Nanobody design against an Hpt domain-containing protein

A methionine lies among valine, alanine and leucine side chains on a helical surface of the target, an Hpt domain-containing protein. The binder is a nanobody, numbered sequentially along its chain, as is the target. All structures here are models, and computation rather than experiment decides whether a mutation helps, harms or leaves binding alone.

Target sequence: MSGPQDPVVAEAMNRLWQKYLPQIEERVATLQRAADSLASGDLSPIEQKKAASDAHKLAGVLGTFGLTDGTDLAREAEGLYEGSEEEMRRLAARLATIAEGLQAMIANRK

Starting nanobody: QVQLQESGGGLVQAGGSLRLSCAAAGRTSSKYAMGWFRQAPGKEREFVGTMDWNAGEMYYADSVKGRFIISRDNAKNTVYLQMNSLKPEDTAVYYCAAFRFIGIPGLILAYWGQGTQVTVSS

The two are predicted to dock like this:
Amino acid sequence: MSGPQDPVVAEAMNRLWQKYLPQIEERVATLQRAADSLASGDLSPIEQKKAASDAHKLAGVLGTFGLTDGTDLAREAEGLYEGSEEEMRRLAARLATIAEGLQAMIANRK
Amino acid sequence: QVQLQESGGGLVQAGGSLRLSCAAAGRTSSKYAMGWFRQAPGKEREFVGTMDWNAGEMYYADSVKGRFIISRDNAKNTVYLQMNSLKPEDTAVYYCAAFRFIGIPGLILAYWGQGTQVTVSS
């Protein structure tokens, strides 16, 4: 049986979003700090690994809450932080743009 | 488009465990998330938990967190709900749902299974 708009699922997902939003915001902040550190030449291996891990988790959680473009951005960031140092440094501005885009998506979600 | 079949319900003593299964047909993994809901007699259907697609993180209602575990077998297109430390207040018809966001994040298309009864005796 097909189900058009479903308020039960919609209400549940909105409650979950509100519950987990602080954690989601903190993961985006990790990406912002990593991009800032990369731009200043000060990204440590610990910070880089944390950024890759949080990007991975953002890709999952943003998809769960309907922000599939955010999943794509987060996967891109994960790949850059896990890839070659040369490519990561070359695309440092892209990583900053990704973090800004993720923050905007989160801010605009109702 | 999406057909769901729950199984695994039954009668269990308080403190016991059950594992529910939800087999999906016709679904594409990139379009639909899967979740569990339940409806106790005289109450509205309520959220139990859902699993995100990519990272495998699980999200649960506070009433079941720490006791229920969602898992998925992508090869079988099946989602599981392992229910531990069951209490009489867990007695309900349990429903599997497949859902996806349509357009803006507030709009959701959902498909439901027929439900499976779980009864927890004290």

That methionine is the target's Met13, initially covered by the nanobody's CDR3 loop, while CDR2 lies over target Gly60 and framework residues meet target Val8, Ala12 and Leu16. Every mutation is in the nanobody. Each variant is built on and compared with the reference, the best design so far.

Ala110→His + Tyr111→Phe, in CDR3, is expected to be a weaker binder. Alanine rests on target Asp6; histidine also reaches Gln5 and Val9 and hydrogen bonds to the Asp6 backbone. Phe111 gives up tyrosine's contact with target Ser2 and only grazes Met1. The added contacts bring no net benefit, and either mutation could be responsible.

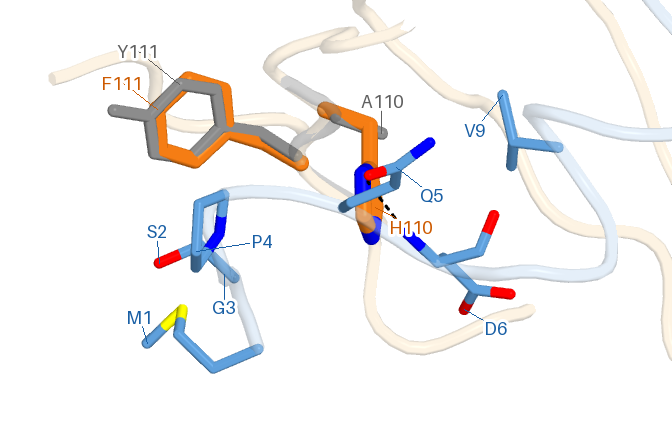
Ala110→His + Tyr111→Phe near target Ser2, Asp6 and Val9, with the old binder overlaid on the new pose, old side chains gray, new ones orange and target residues blue. These views use one predicted model apiece and draw its polar contacts as dashes; the description keeps to bonds found in a majority of the models.

Ala55→Tyr + Pro105→Ile, in CDR2 and CDR3 respectively, leaves predicted binding about level. Tyr55 extends over target Gly60 and Thr71 and hydrogen bonds to Arg75, but the nanobody's Asn54 loses its own bond to that arginine, suggesting an even trade. Neither residue at 105 keeps steady contact.

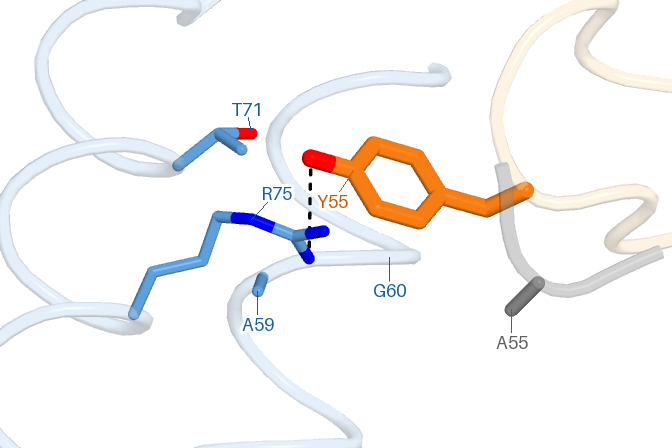
Ala55→Tyr near target Gly60, Thr71 and Arg75, with the old binder overlaid on the new pose.

Ala33→Asn + Phe99→Trp, in CDR1 and CDR3, is superior by the score and becomes the reference. Asn33 brushes target Gly63 and Thr64, which alanine does not reach. Trp99 covers target Val9 and Met13 as phenylalanine does, with a broader nonpolar ring. The nanobody's Phe47 also gains Met13, and its Glu57 forms a salt bridge with target Arg27. Neither mutation can be credited alone.

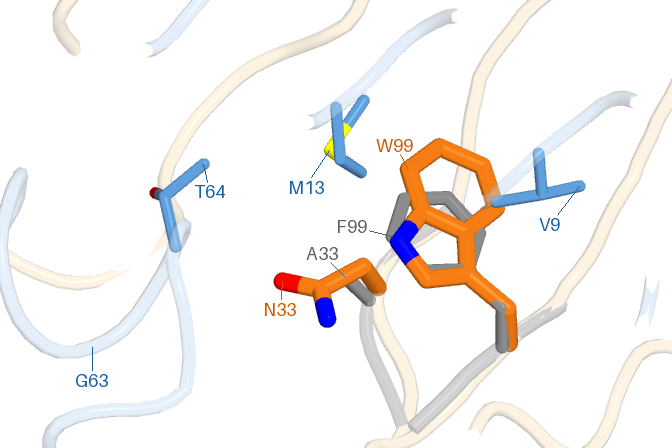
Ala33→Asn + Phe99→Trp with target Val9, Met13, Gly63 and Thr64.

Asn54→Gln + Ala110→Gly makes little predicted difference. The longer amide in CDR2 retains the hydrogen bond to target Arg75 and adds Ala59 to its Gly60 contact. Glycine has only glancing contact with target Asp6, so the alanine methyl appears dispensable.

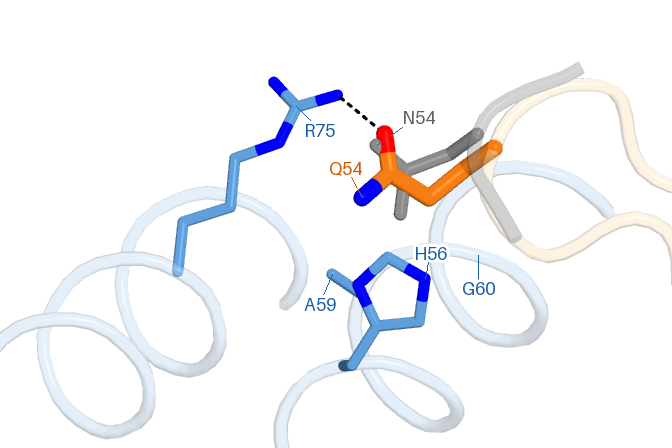
Asn54→Gln beside target Ala59, Gly60 and Arg75.

Tyr59→Asp + Leu109→Tyr, in CDR2 and CDR3, brings a large predicted loss. Tyr59 lies against target Leu16, Tyr20 and Val61; aspartate instead pairs with Arg15 in a shifted pose. Tyr109 loses leucine's hold on target Pro4. A salt bridge seems a poor substitute for these nonpolar contacts.

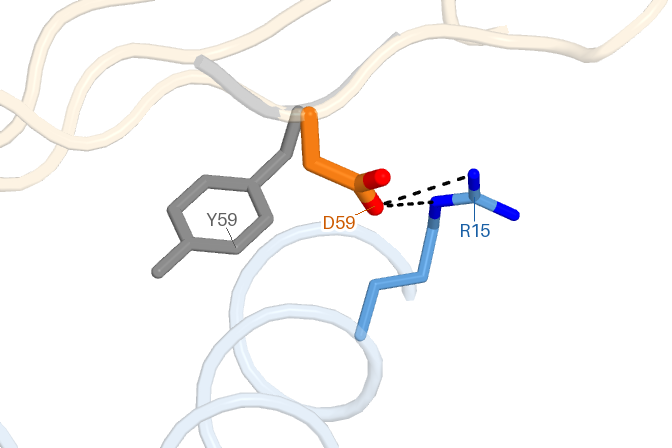
Tyr59→Asp with target Arg15, the old binder overlaid on the new pose.

Trp99→Phe + Ile108→Val, both in CDR3, is comparable by the score. Phenylalanine still covers target Val9 and Met13. Valine, like isoleucine, sits against target Val9 and Ala10 and hydrogen bonds to Asp6 backbone to backbone. Both sites seem to accept a smaller hydrophobic residue, which casts doubt on tryptophan as the sole source of the earlier gain.

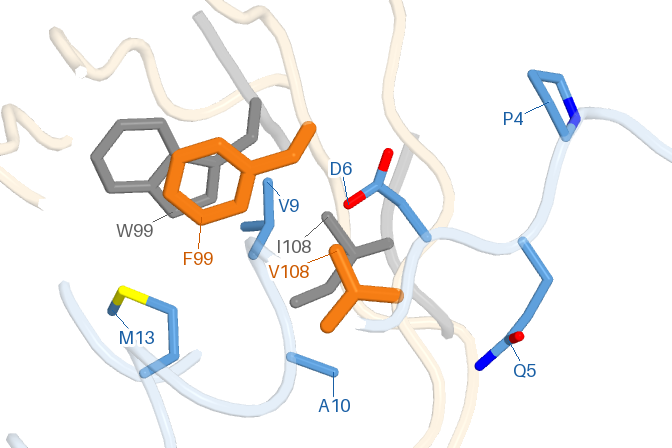
Trp99→Phe + Ile108→Val near target Asp6, Val9, Ala10 and Met13.

Asn33→Phe + Tyr59→Gly is inferior by the score. Phe33 makes fuller contact with target Thr64, but Gly59 hardly reaches target Leu16 and Tyr20, and the Glu57 salt bridge disappears. As with aspartate, removing the ring at 59 is the likely cost, though it again comes with a second mutation.

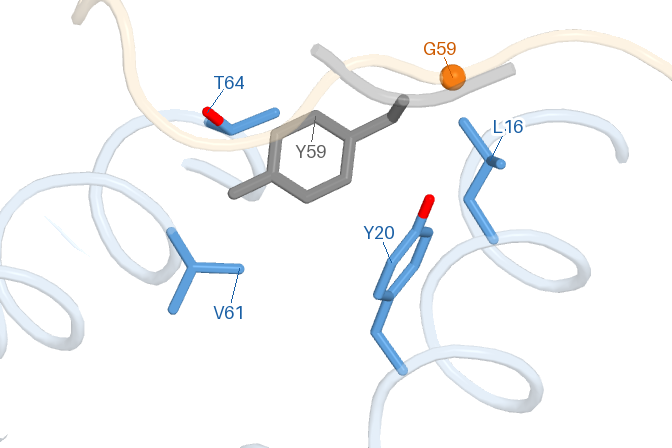
Tyr59→Gly facing target Leu16, Tyr20 and Val61.

With Gly106→Leu + Leu107→Phe, in CDR3, predicted binding holds steady. Both original residues merely skim target Gln5. Leu106 now leans on target Arg109, and Phe107 on Pro4 and Gln5. These loop residues may be too exposed for extra nonpolar bulk to pay.

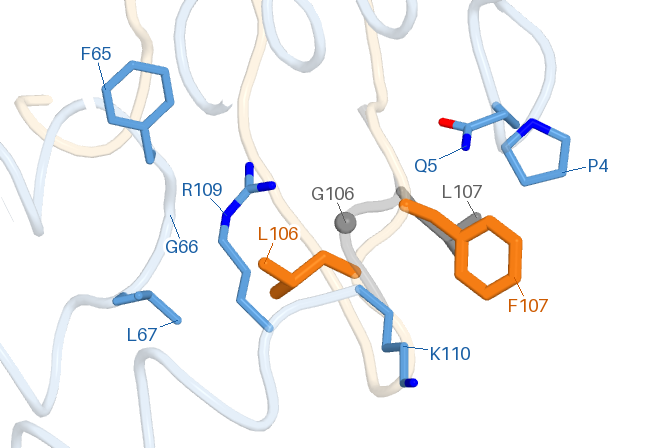
Gly106→Leu + Leu107→Phe near target Pro4, Gln5 and Arg109.

Trp99→Pro + Phe101→His, in CDR3, is expected to be a much weaker binder. In the reference, Trp99 covers target Val9 and Met13, and Phe101 meets Phe65 and Gly66. The variant cannot be placed reliably on the target, so its contacts are unknown. Proline removes a ring and constrains the backbone, while histidine is more polar; either could unsettle the loop.

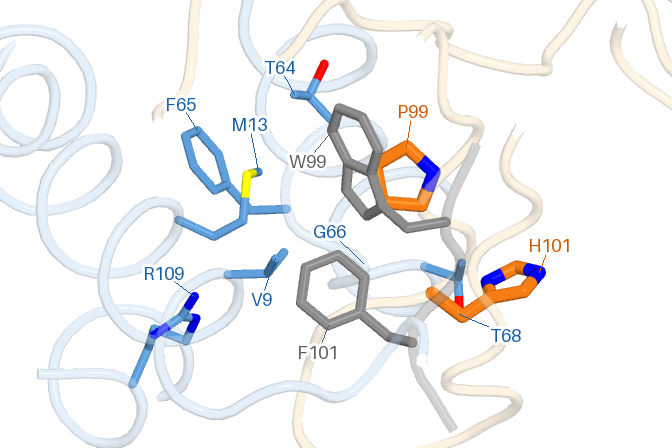
Trp99→Pro + Phe101→His with target Val9, Met13, Phe65 and Gly66.

Phe101→Tyr + Ile108→Val gives a predicted gain and is carried forward. Tyrosine keeps the ring against target Phe65 and Gly66, adds contact with Thr64 and hydrogen bonds to its backbone. Val108 preserves isoleucine's contacts. Since valine also appears in an earlier neutral pair, the tyrosine hydroxyl is the likelier contributor.

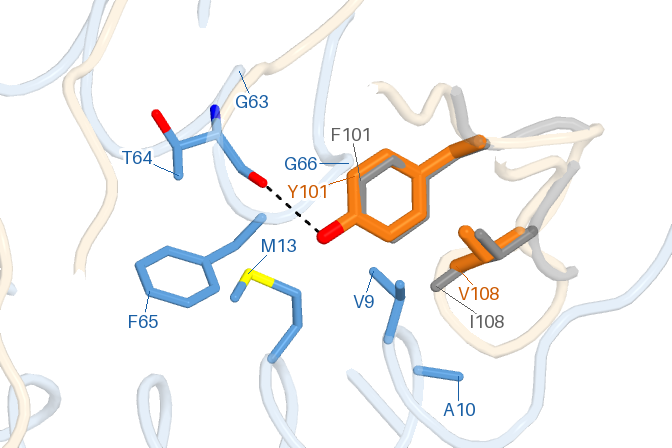
Phe101→Tyr + Ile108→Val with target Val9, Ala10, Thr64 and Phe65.

Trp99→Gln + Tyr111→Phe is far inferior by the score. Glutamine reaches target Val9 but not Met13, and Phe111 loses tyrosine's faint contact with the target's N-terminus. The nanobody's Phe47 also leaves Met13, and the bond from Tyr101 to target Thr64 breaks. A polar amide probably suits this hydrophobic patch poorly, although Phe111 may share the blame.

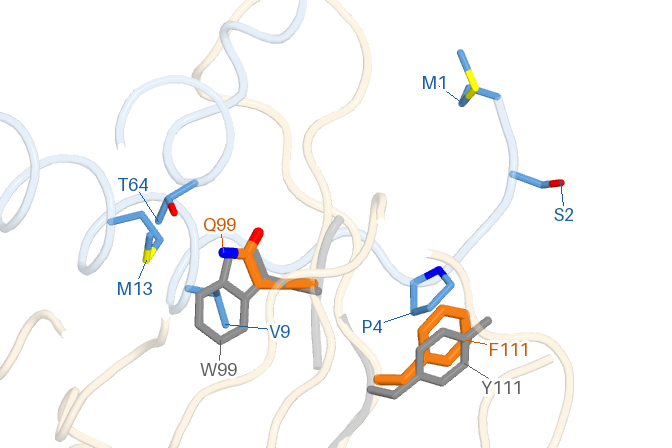
Trp99→Gln + Tyr111→Phe near target Met1, Ser2, Val9 and Met13.

Gly56→Asp + Gly106→Asn, in CDR2 and CDR3, is expected to be a stronger binder and takes over as the reference. The glycines offer little or no contact, whereas Asp56 hydrogen bonds to target His56 and Asn106 to target Asn14. The nanobody's Trp53 also settles against target Gly60, bonding to the backbone there and at Gly63. That closer CDR2 fit may matter as much as the new side chains.

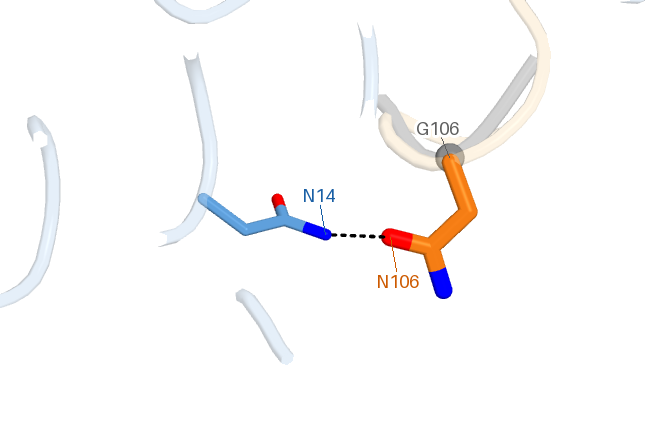
Gly106→Asn beside target Asn14.

For Leu107→Gln + Ala110→Tyr, the prediction is a loss. Gln107 lets go of target Gln5. Tyr110 adds target Gly3 to alanine's Asp6 contact, but the backbone bond between the nanobody's Val108 and Asp6 is lost. Together with the histidine variant, this suggests that rings fit badly at 110, though neither is tested alone.

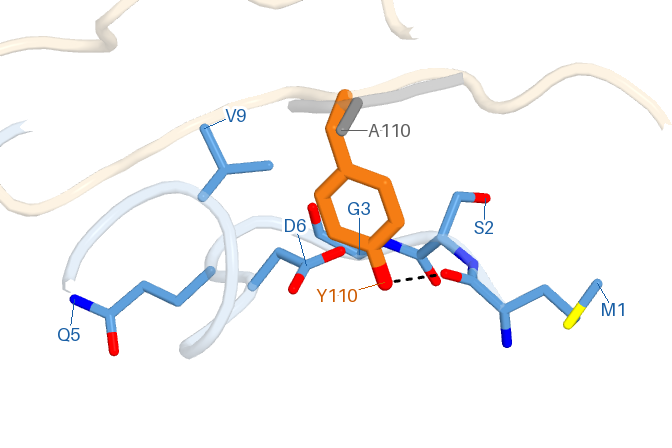
Ala110→Tyr near target Gly3, Gln5 and Asp6.

Asp52→Pro + Glu57→Trp, in CDR2, is expected to bind more weakly. Position 52 trades target Gly60 for Thr64. Trp57 still touches target Lys57 but cannot replace glutamate's salt bridge to Arg27. The nanobody's Trp53 loses its bonds to target Gly60 and Gly63, perhaps because proline reshapes the loop.

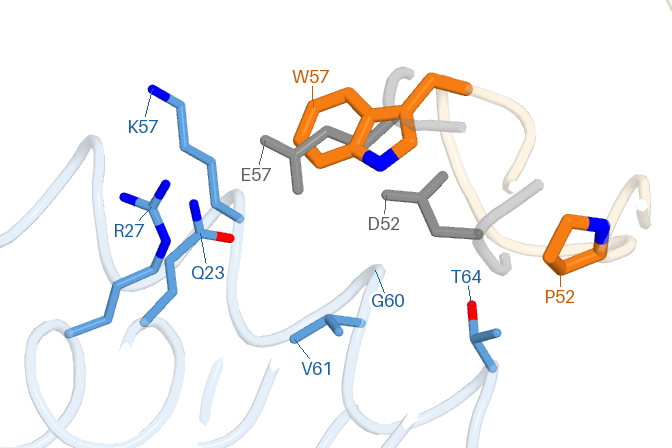
Asp52→Pro + Glu57→Trp with target Arg27, Lys57, Gly60 and Thr64.

Ile102→Leu + Asn106→Arg, in CDR3, comes out roughly even by the score. Leucine has a lighter contact with target Pro4, and arginine abandons the hydrogen bond to target Asn14, only brushing Ala10 and Lys110. The nanobody's Trp53 gains a bond to target Thr64, which may compensate. The Asn14 bond therefore looks optional.

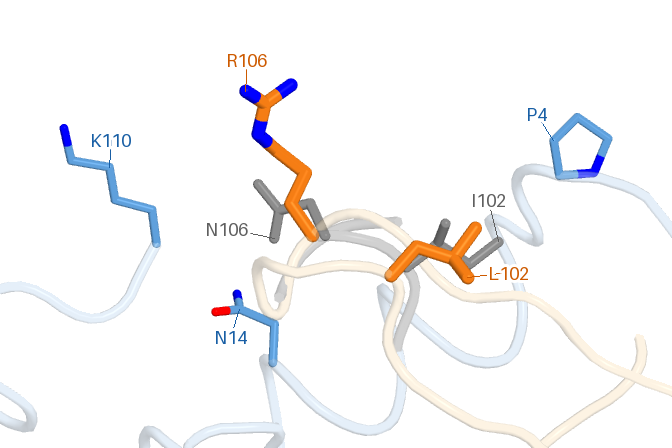
Ile102→Leu + Asn106→Arg near target Pro4, Asn14 and Lys110.

Asp52→Asn + Pro105→Gly yields no clear predicted change. Asparagine stays against target Gly60, suggesting that shape matters more than charge at 52. Gly105 drops proline's contact with target Arg109 at no apparent cost.

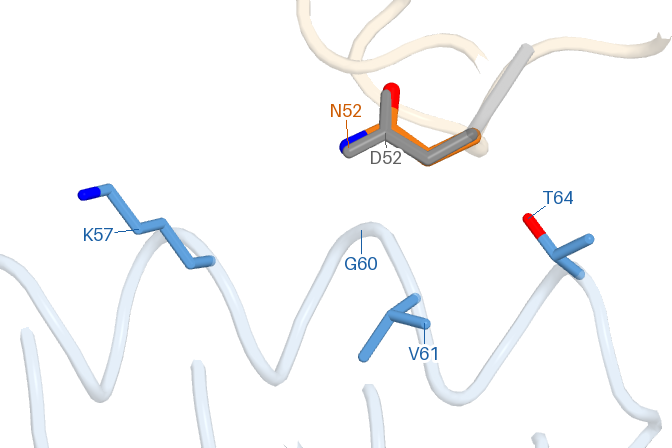
Asp52→Asn near target Lys57, Gly60 and Val61.

The best design overall carries Ala33→Asn + Gly56→Asp + Phe99→Trp + Phe101→Tyr + Gly106→Asn + Ile108→Val. It is far superior to the start by the score, and its interface is modelled with confidence.

Final nanobody: QVQLQESGGGLVQAGGSLRLSCAAAGRTSSKYNMGWFRQAPGKEREFVGTMDWNADEMYYADSVKGRFIISRDNAKNTVYLQMNSLKPEDTAVYYCAAWRYIGIPNLVLAYWGQGTQVTVSS

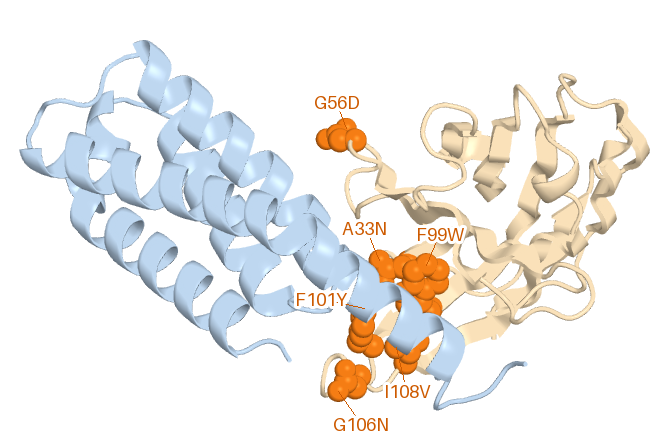
The whole final complex, with the target pale blue, the nanobody pale orange and side chains that differ from the start as orange spheres.

The predictions favor hydrophobic cover for the target's Val9, Met13 and Leu16 surface. That means Trp or Phe at nanobody position 99, Tyr at 59 and Val or Ile at 108, backed by the unchanged framework residues Phe37, Phe47 and Trp112. At 101 they favor tyrosine, whose ring meets target Phe65 while it bonds to the Thr64 backbone. Around this core, the favored design pairs Asp56 with target His56 and Glu57 with target Arg27, and keeps Trp53 against target Gly60. Positions 54, 55, 105 and 106 appear more permissive.

Because mutations come in pairs, the cautions are inferences. The predictions argue against Pro or Gln at 99, Asp or Gly at 59, bulky rings at 110, Phe at 111, and Pro52 combined with Trp57. New peripheral contacts do not appear to make up for lost nonpolar packing or broken backbone hydrogen bonds.